# Mutational analysis of a minibinder against an NlpE N-terminal domain-containing protein

The binder covers a patch of β-strands on a bacterial NlpE N-terminal domain-containing protein, together with nearby loop residues and a helical segment bearing aromatic side chains. It meets this surface with two helices. All structures and binding changes described here are computational predictions, not experimental observations.

Target sequence: MKLLITTLLLISNLTLFAQSKAFAGDYNRTLTEEGKHNIEYKLTLNQDGTFLFHSYSKIQEGTPPEVNKYGKGKWTSKDNVITFSSNKKEDFDDKYTLDFNNSKARFVTKNPKDKTDQVIKTKLTFLESGIFWMKKLDIFKA

Starting binder, the initial lead: NNSEEKKEIFRQDLQERSMYFSIAMKDFIEKYKDDDDADDEDVIKDLKEILSIFSKEFIKLLKSQ

This is the structural model for those sequences.
Amino acid sequence: MKLLITTLLLISNLTLFAQSKAFAGDYNRTLTEEGKHNIEYKLTLNQDGTFLFHSYSKIQEGTPPEVNKYGKGKWTSKDNVITFSSNKKEDFDDKYTLDFNNSKARFVTKNPKDKTDQVIKTKLTFLESGIFWMKKLDIFKA
Amino acid sequence: NNSEEKKEIFRQDLQERSMYFSIAMKDFIEKYKDDDDADDEDVIKDLKEILSIFSKEFIKLLKSQ
């Protein structure tokens, strides 16, 4: 009984640690309407629990024609959901203006037990955000 | 003057919201254009959610005038 409980606790901790390392990395996406719009997203989840986000958009004949938006702060995870936060005193300045508070994304990847040839790209899918254009956004692990 | 600045802010906000909506619709169309197996109810739900998000943002912009 005690050995089984101890073994289950050790397996649970190793699983949580493996998931934490699986989440960290670079995620990106490019969305192009040729001759109209080009948007490039980059999100970096660092293993130390910090994140950086960059959106570059180019609008054909726009005014202004190019816009850069940045966000930063901290991330945590529970049950394959990444929760973002931005500290009002530390994570905002003239460059970093995006507010990631109330932003959550689901980590999606191929189930390791799935033996099919189905290709499932590892991604984050935004479920909630105070940034309206982040809602439902998929951003893929590099 | 203050009036011209407000017009320019409105125009930039409209340009931005319009771009994000156009991109979201393109992404939606690409997601389903070759998926004959997609459940119609899921496609309609996805579209309704996109339209709900963007209609609210356009209404907010109009009300700020």

## R11M and E57D

Combining R11M in helix 1 with E57D in helix 2 scores far below the starting design. Originally, binder Arg11 touches target Thr63 and hydrogen-bonds to its backbone, while binder Glu57 rests against target Phe132. The variant cannot be placed reliably, and neither mutation can be singled out.

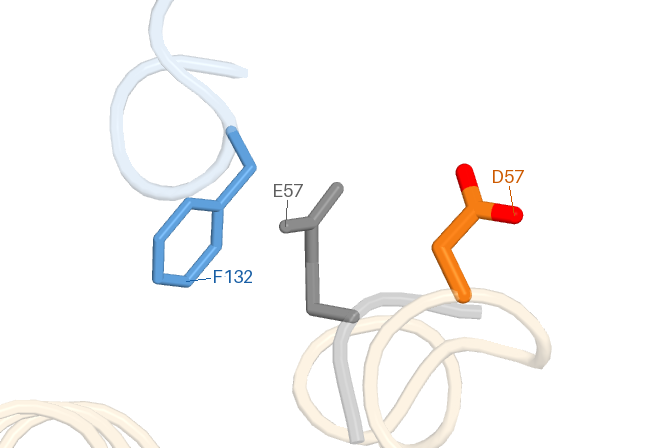
E57D overlaid on the earlier pose near target Phe132, with the old side chain gray, the new one orange and the target blue. In every panel, a dashed line is a polar contact in that particular model; only those that persist from model to model count as bonds in the text.

## I23V

I23V in helix 1 scores about level with the current lead and is not kept. Valine retains target Leu31 and Ile39 but no longer reaches Glu33 or His37, suggesting that those lost contacts contribute little.

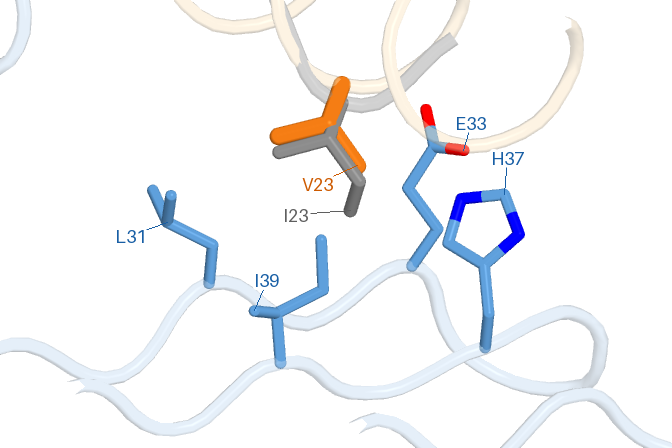
I23V beside target Leu31, Glu33, His37 and Ile39.

## E16Q and I53Y

With E16Q and I53Y, the design is predicted to bind far worse, and its placement is uncertain. Glutamine removes the charge that pairs binder Glu16 with target Lys69, and tyrosine adds bulk where binder Ile53 meets target Lys135. Either could be responsible.

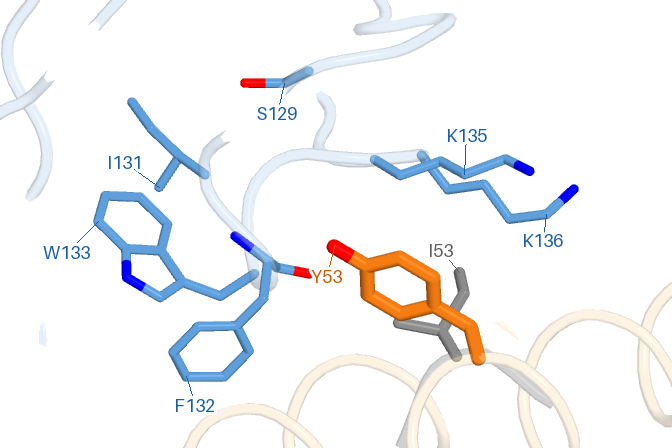
I53Y near target Phe132, Trp133, Lys135 and Lys136.

## Q12M

The helix 1 mutation Q12M underperforms the current lead in silico. Glutamine and methionine both lie against target Pro64, so the contacts do not explain the decline.

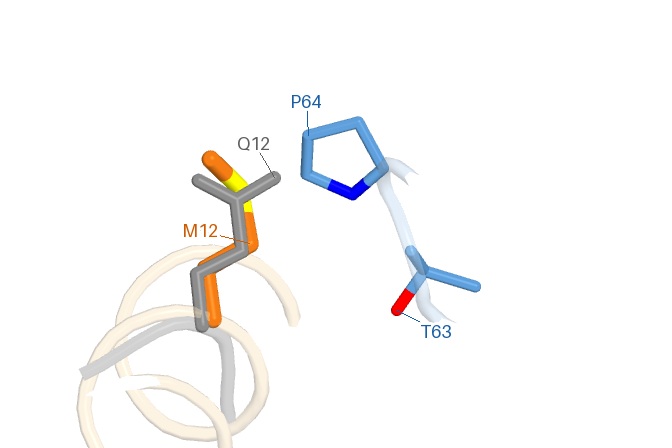
Q12M beside target Thr63 and Pro64.

## M19S and D46Q

M19S with D46Q is far inferior by the score and yields no dependable binding geometry. In the lead, binder Met19 spans target His37, Ile39, Ser57 and Ile59, and binder Asp46 forms a salt bridge with target Lys136. Serine is probably too small to cover that patch, and glutamine lacks the charge for the bridge.

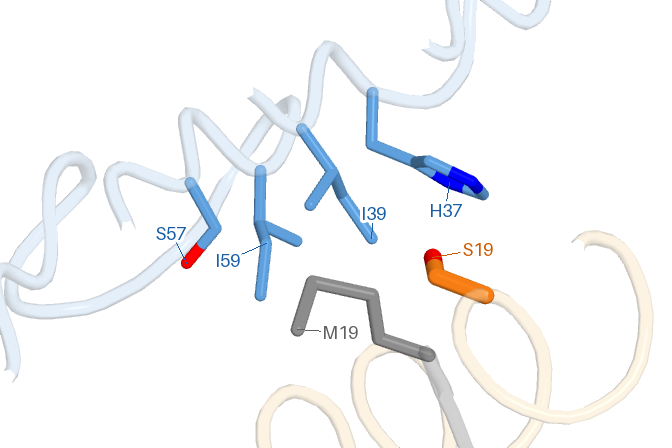
M19S facing target His37, Ile39, Ser57 and Ile59.

## D27Q and D42E

The design carrying D27Q and D42E scores above the start and becomes the current lead. Binder Asp27 forms a salt bridge with target Arg29. Gln27 instead hydrogen-bonds to that arginine and to the target backbone at Lys136 and Asp138, and touches Leu137, while binder Glu30 takes up the salt bridge. Binder position 42 makes no lasting contact, so the longer amide at 27, able to donate hydrogen bonds, is the likelier contributor.

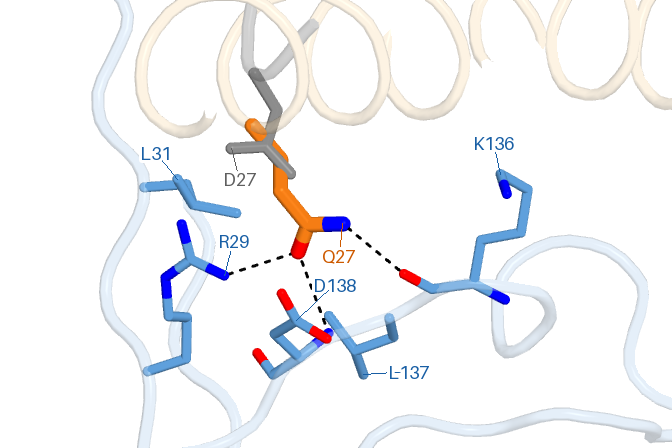
D27Q among target Arg29, Leu31, Lys136, Leu137 and Asp138.

## I23V and E30D

Pairing I23V with E30D leaves the score essentially unchanged, and the lead stands. Valine again contacts target Leu31 and Ile39. The shorter Asp30 loses target Arg29, and binder Lys26 loses its hydrogen bond to the backbone of target Thr32, apparently at little cost.

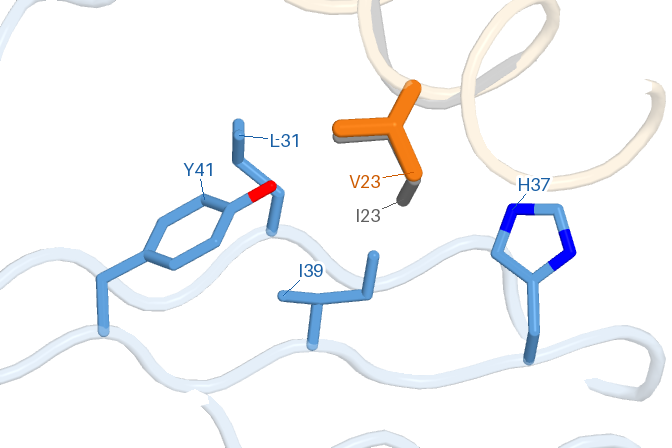
I23V near target Leu31, His37, Ile39 and Tyr41.

## E8Y and Q12H

Together, E8Y and Q12H greatly underperform in silico. In the lead, binder Glu8 only grazes target Thr63, whereas binder Gln12 hydrogen-bonds to that residue's backbone and lies against Thr63 and Pro64. Rings may fit poorly beside this target loop, but there is no trustworthy model of the variant to check.

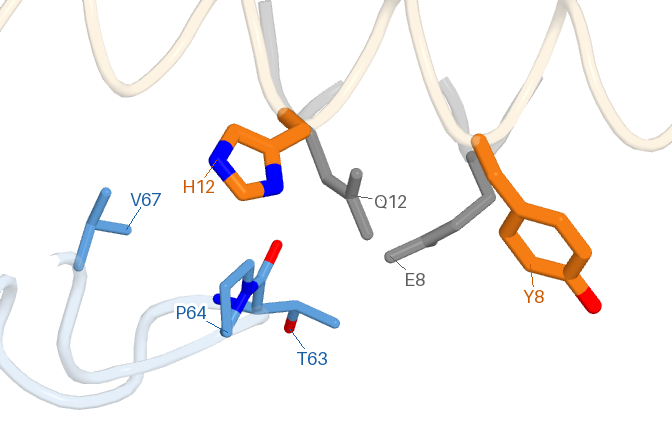
Q12H and E8Y overlaid on the earlier pose near target Thr63, Pro64 and Val67.

## I23L and F28Y

I23L plus F28Y is predicted to bind about as well as the current lead, and neither is adopted. Leucine keeps target Leu31 and Ile39 and adds Glu33, while binder Arg17 gains contact with target Phe132. Neither ring at binder position 28 steadily engages the target.

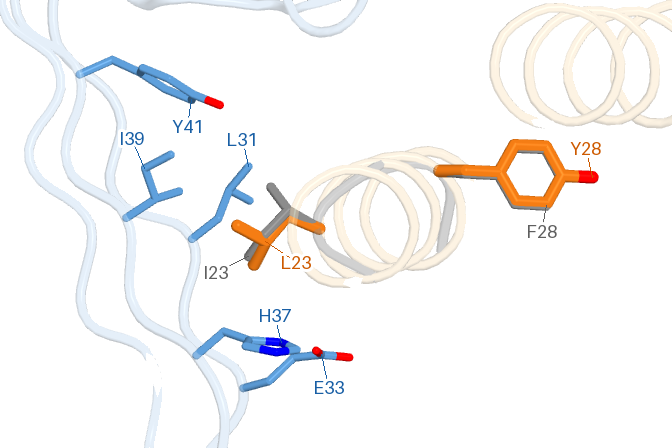
I23L and F28Y with target Leu31, Glu33, His37, Ile39 and Tyr41.

## K6E and I23A

K6E with I23A is far superior by the score, and both are carried forward. Binder position 6 has no stable contact before or after, and Ala23 keeps target Leu31 but gives up Ile39. Binder Met19 now reaches target Ile39, binder Gln27 leans on target Asp138, and binder Glu8 hydrogen-bonds to target Thr63, although binder Gln12 leaves target Pro64. Alanine may let helix 1 seat better, but an effect of the charge reversal cannot be excluded.

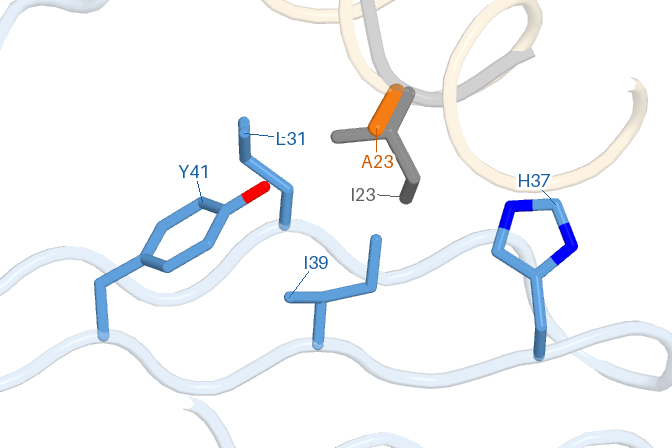
I23A beside target Leu31, His37, Ile39 and Tyr41.

## F54Y

F54Y in helix 2 outperforms the current lead in silico and is retained. Either ring rests on target Phe132, and the added hydroxyl has no evident target partner, leaving the gain unexplained.

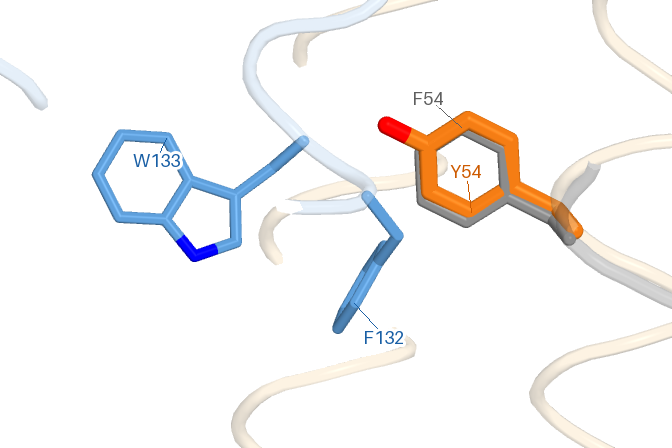
F54Y beside target Phe132 and Trp133.

## I9K and S52K

Introducing I9K and S52K gives a comparable score, so the lead is unchanged. Neither position, one on each helix, holds a target contact before or after, which may explain why lysine is tolerated.

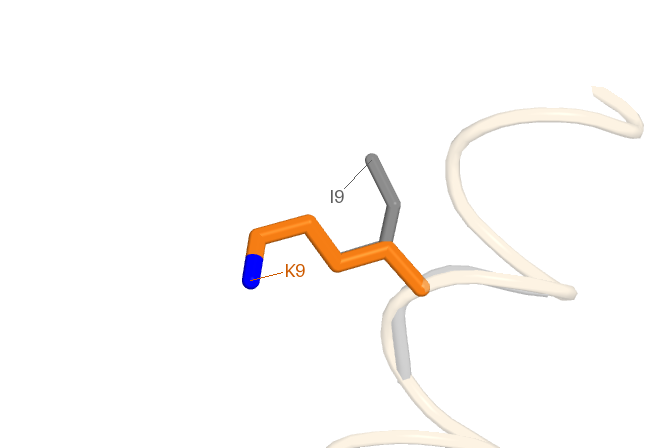
I9K, with no target residue close enough to draw.

## E49D

By the score, E49D in helix 2 is roughly equivalent to the current lead, and it is set aside. Aspartate preserves the packing and salt bridge with target Lys136, so the shorter acid seems sufficient.

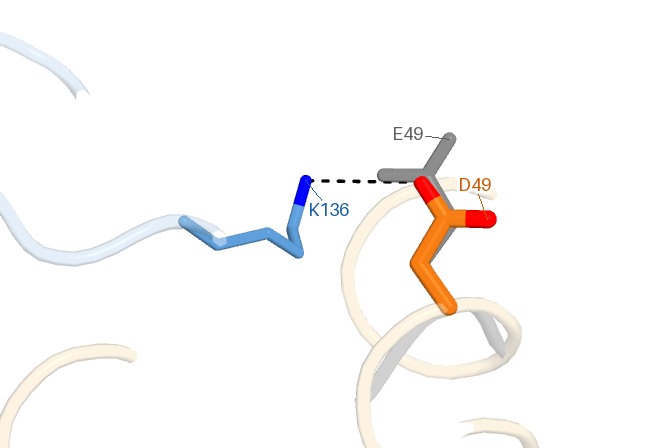
E49D beside target Lys136.

## R17Y

R17Y in helix 1 performs much like the current lead in silico and is not kept. Arginine and tyrosine both contact target Phe132, plausibly because each offers a flat group to its ring.

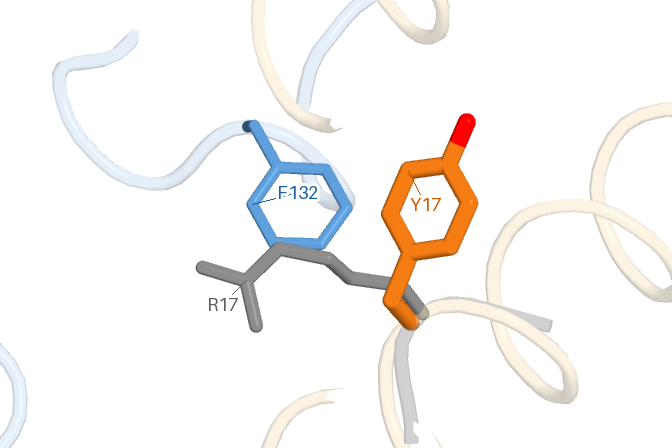
R17Y next to target Phe132.

## A23Y

The A23Y design is predicted to bind worse than the current lead. Alanine touches only target Leu31, whereas tyrosine also meets Thr32, His37 and Ile39 and hydrogen-bonds to Leu31, Glu33 and His37. Binder Tyr20 gains a hydrogen bond to target Lys69. However, binder Lys26 loses target Leu31, and binder Gln27 loses its bond to the target Lys136 backbone and its packing against Asp138. The large ring may gain its contacts at its neighbours' expense.

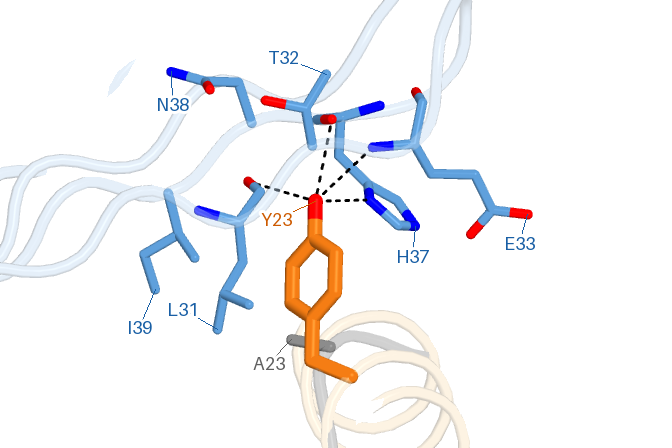
A23Y among target Leu31, Thr32, Glu33, His37 and Ile39.

## K26N and Y54W

K26N combined with Y54W scores below the current lead. Asparagine keeps the hydrogen bond to the target Thr32 backbone but loses lysine's packing against Leu31 and Thr32. Tryptophan touches target Trp133 as well as Phe132. The cost could come from the lost packing or the bulkier ring.

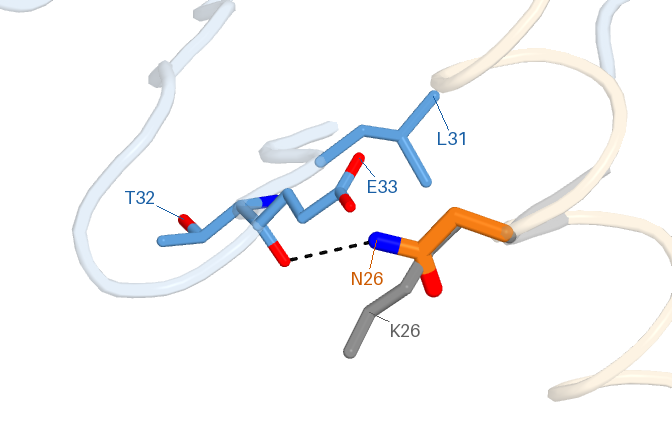
K26N near target Leu31, Thr32 and Glu33.

## R17Y and D36P

With R17Y and D36P, predicted binding is about the same, and neither is retained. Tyrosine again replaces arginine against target Phe132. Position 36, in the binder's loop, has no persistent target contact as either residue.

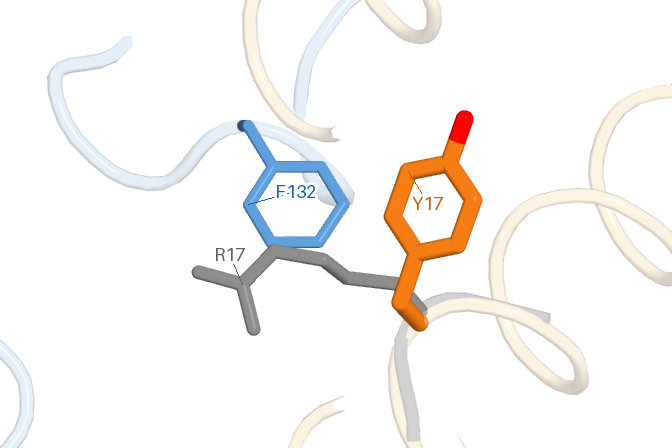
R17Y beside target Phe132.

## E8K

E8K scores on a par with the current lead and is not adopted. Lysine gives up glutamate's hydrogen bond to target Thr63, suggesting that this bond is dispensable.

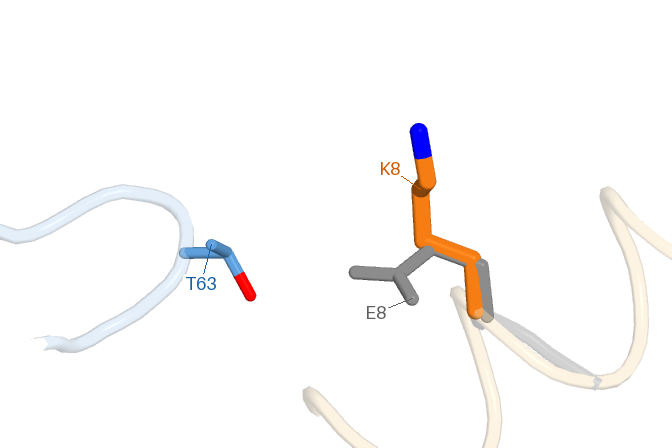
E8K near target Thr63.

## Final design: K6E, I23A, D27Q, D42E and F54Y

The best design scores far above the start and has a confidently predicted interface.

Final sequence: NNSEEEKEIFRQDLQERSMYFSAAMKQFIEKYKDDDDADDEEVIKDLKEILSIYSKEFIKLLKSQ

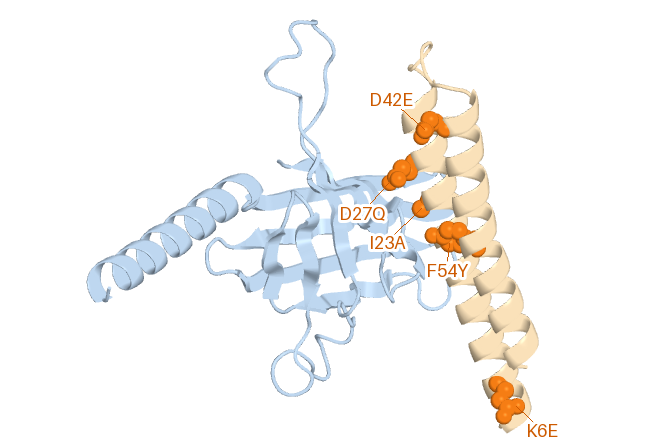
The final complex, with the target pale blue, the binder pale orange and side chains that differ from the start as orange spheres.

## What this target wants from a binder

On binder helix 1, the predictions favor large hydrophobic groups beside a small one: Met19 over the target strands, Tyr20 (never varied) against target Ile39, Phe132 and Trp133, and Ala23 on target Leu31. They also favor long polar side chains, with binder Lys26 along target Leu31 and Thr32, and binder Gln27 linking target Arg29 to the backbone at Lys136 and Asp138. Binder Gln12 suits the target loop at Thr63.

On helix 2, the predictions prefer tyrosine to phenylalanine at position 54, against target Phe132. The best design also keeps acids opposite target lysines, with Asp46 and Glu49 facing Lys136 and, on helix 1, Glu16 facing Lys69.

The clearest changes to avoid in the binder are methionine at 12 and tyrosine at 23. Paired mutations argue more tentatively against shortening Met19 or Lys26, neutralizing Glu16 or Asp46, altering Arg11 or Glu57, adding rings at 8, 12 or 53, and placing tryptophan at 54. Binder positions 17 and 49 tolerate the substitutions tried, and extra contacts alone do not ensure better predicted binding.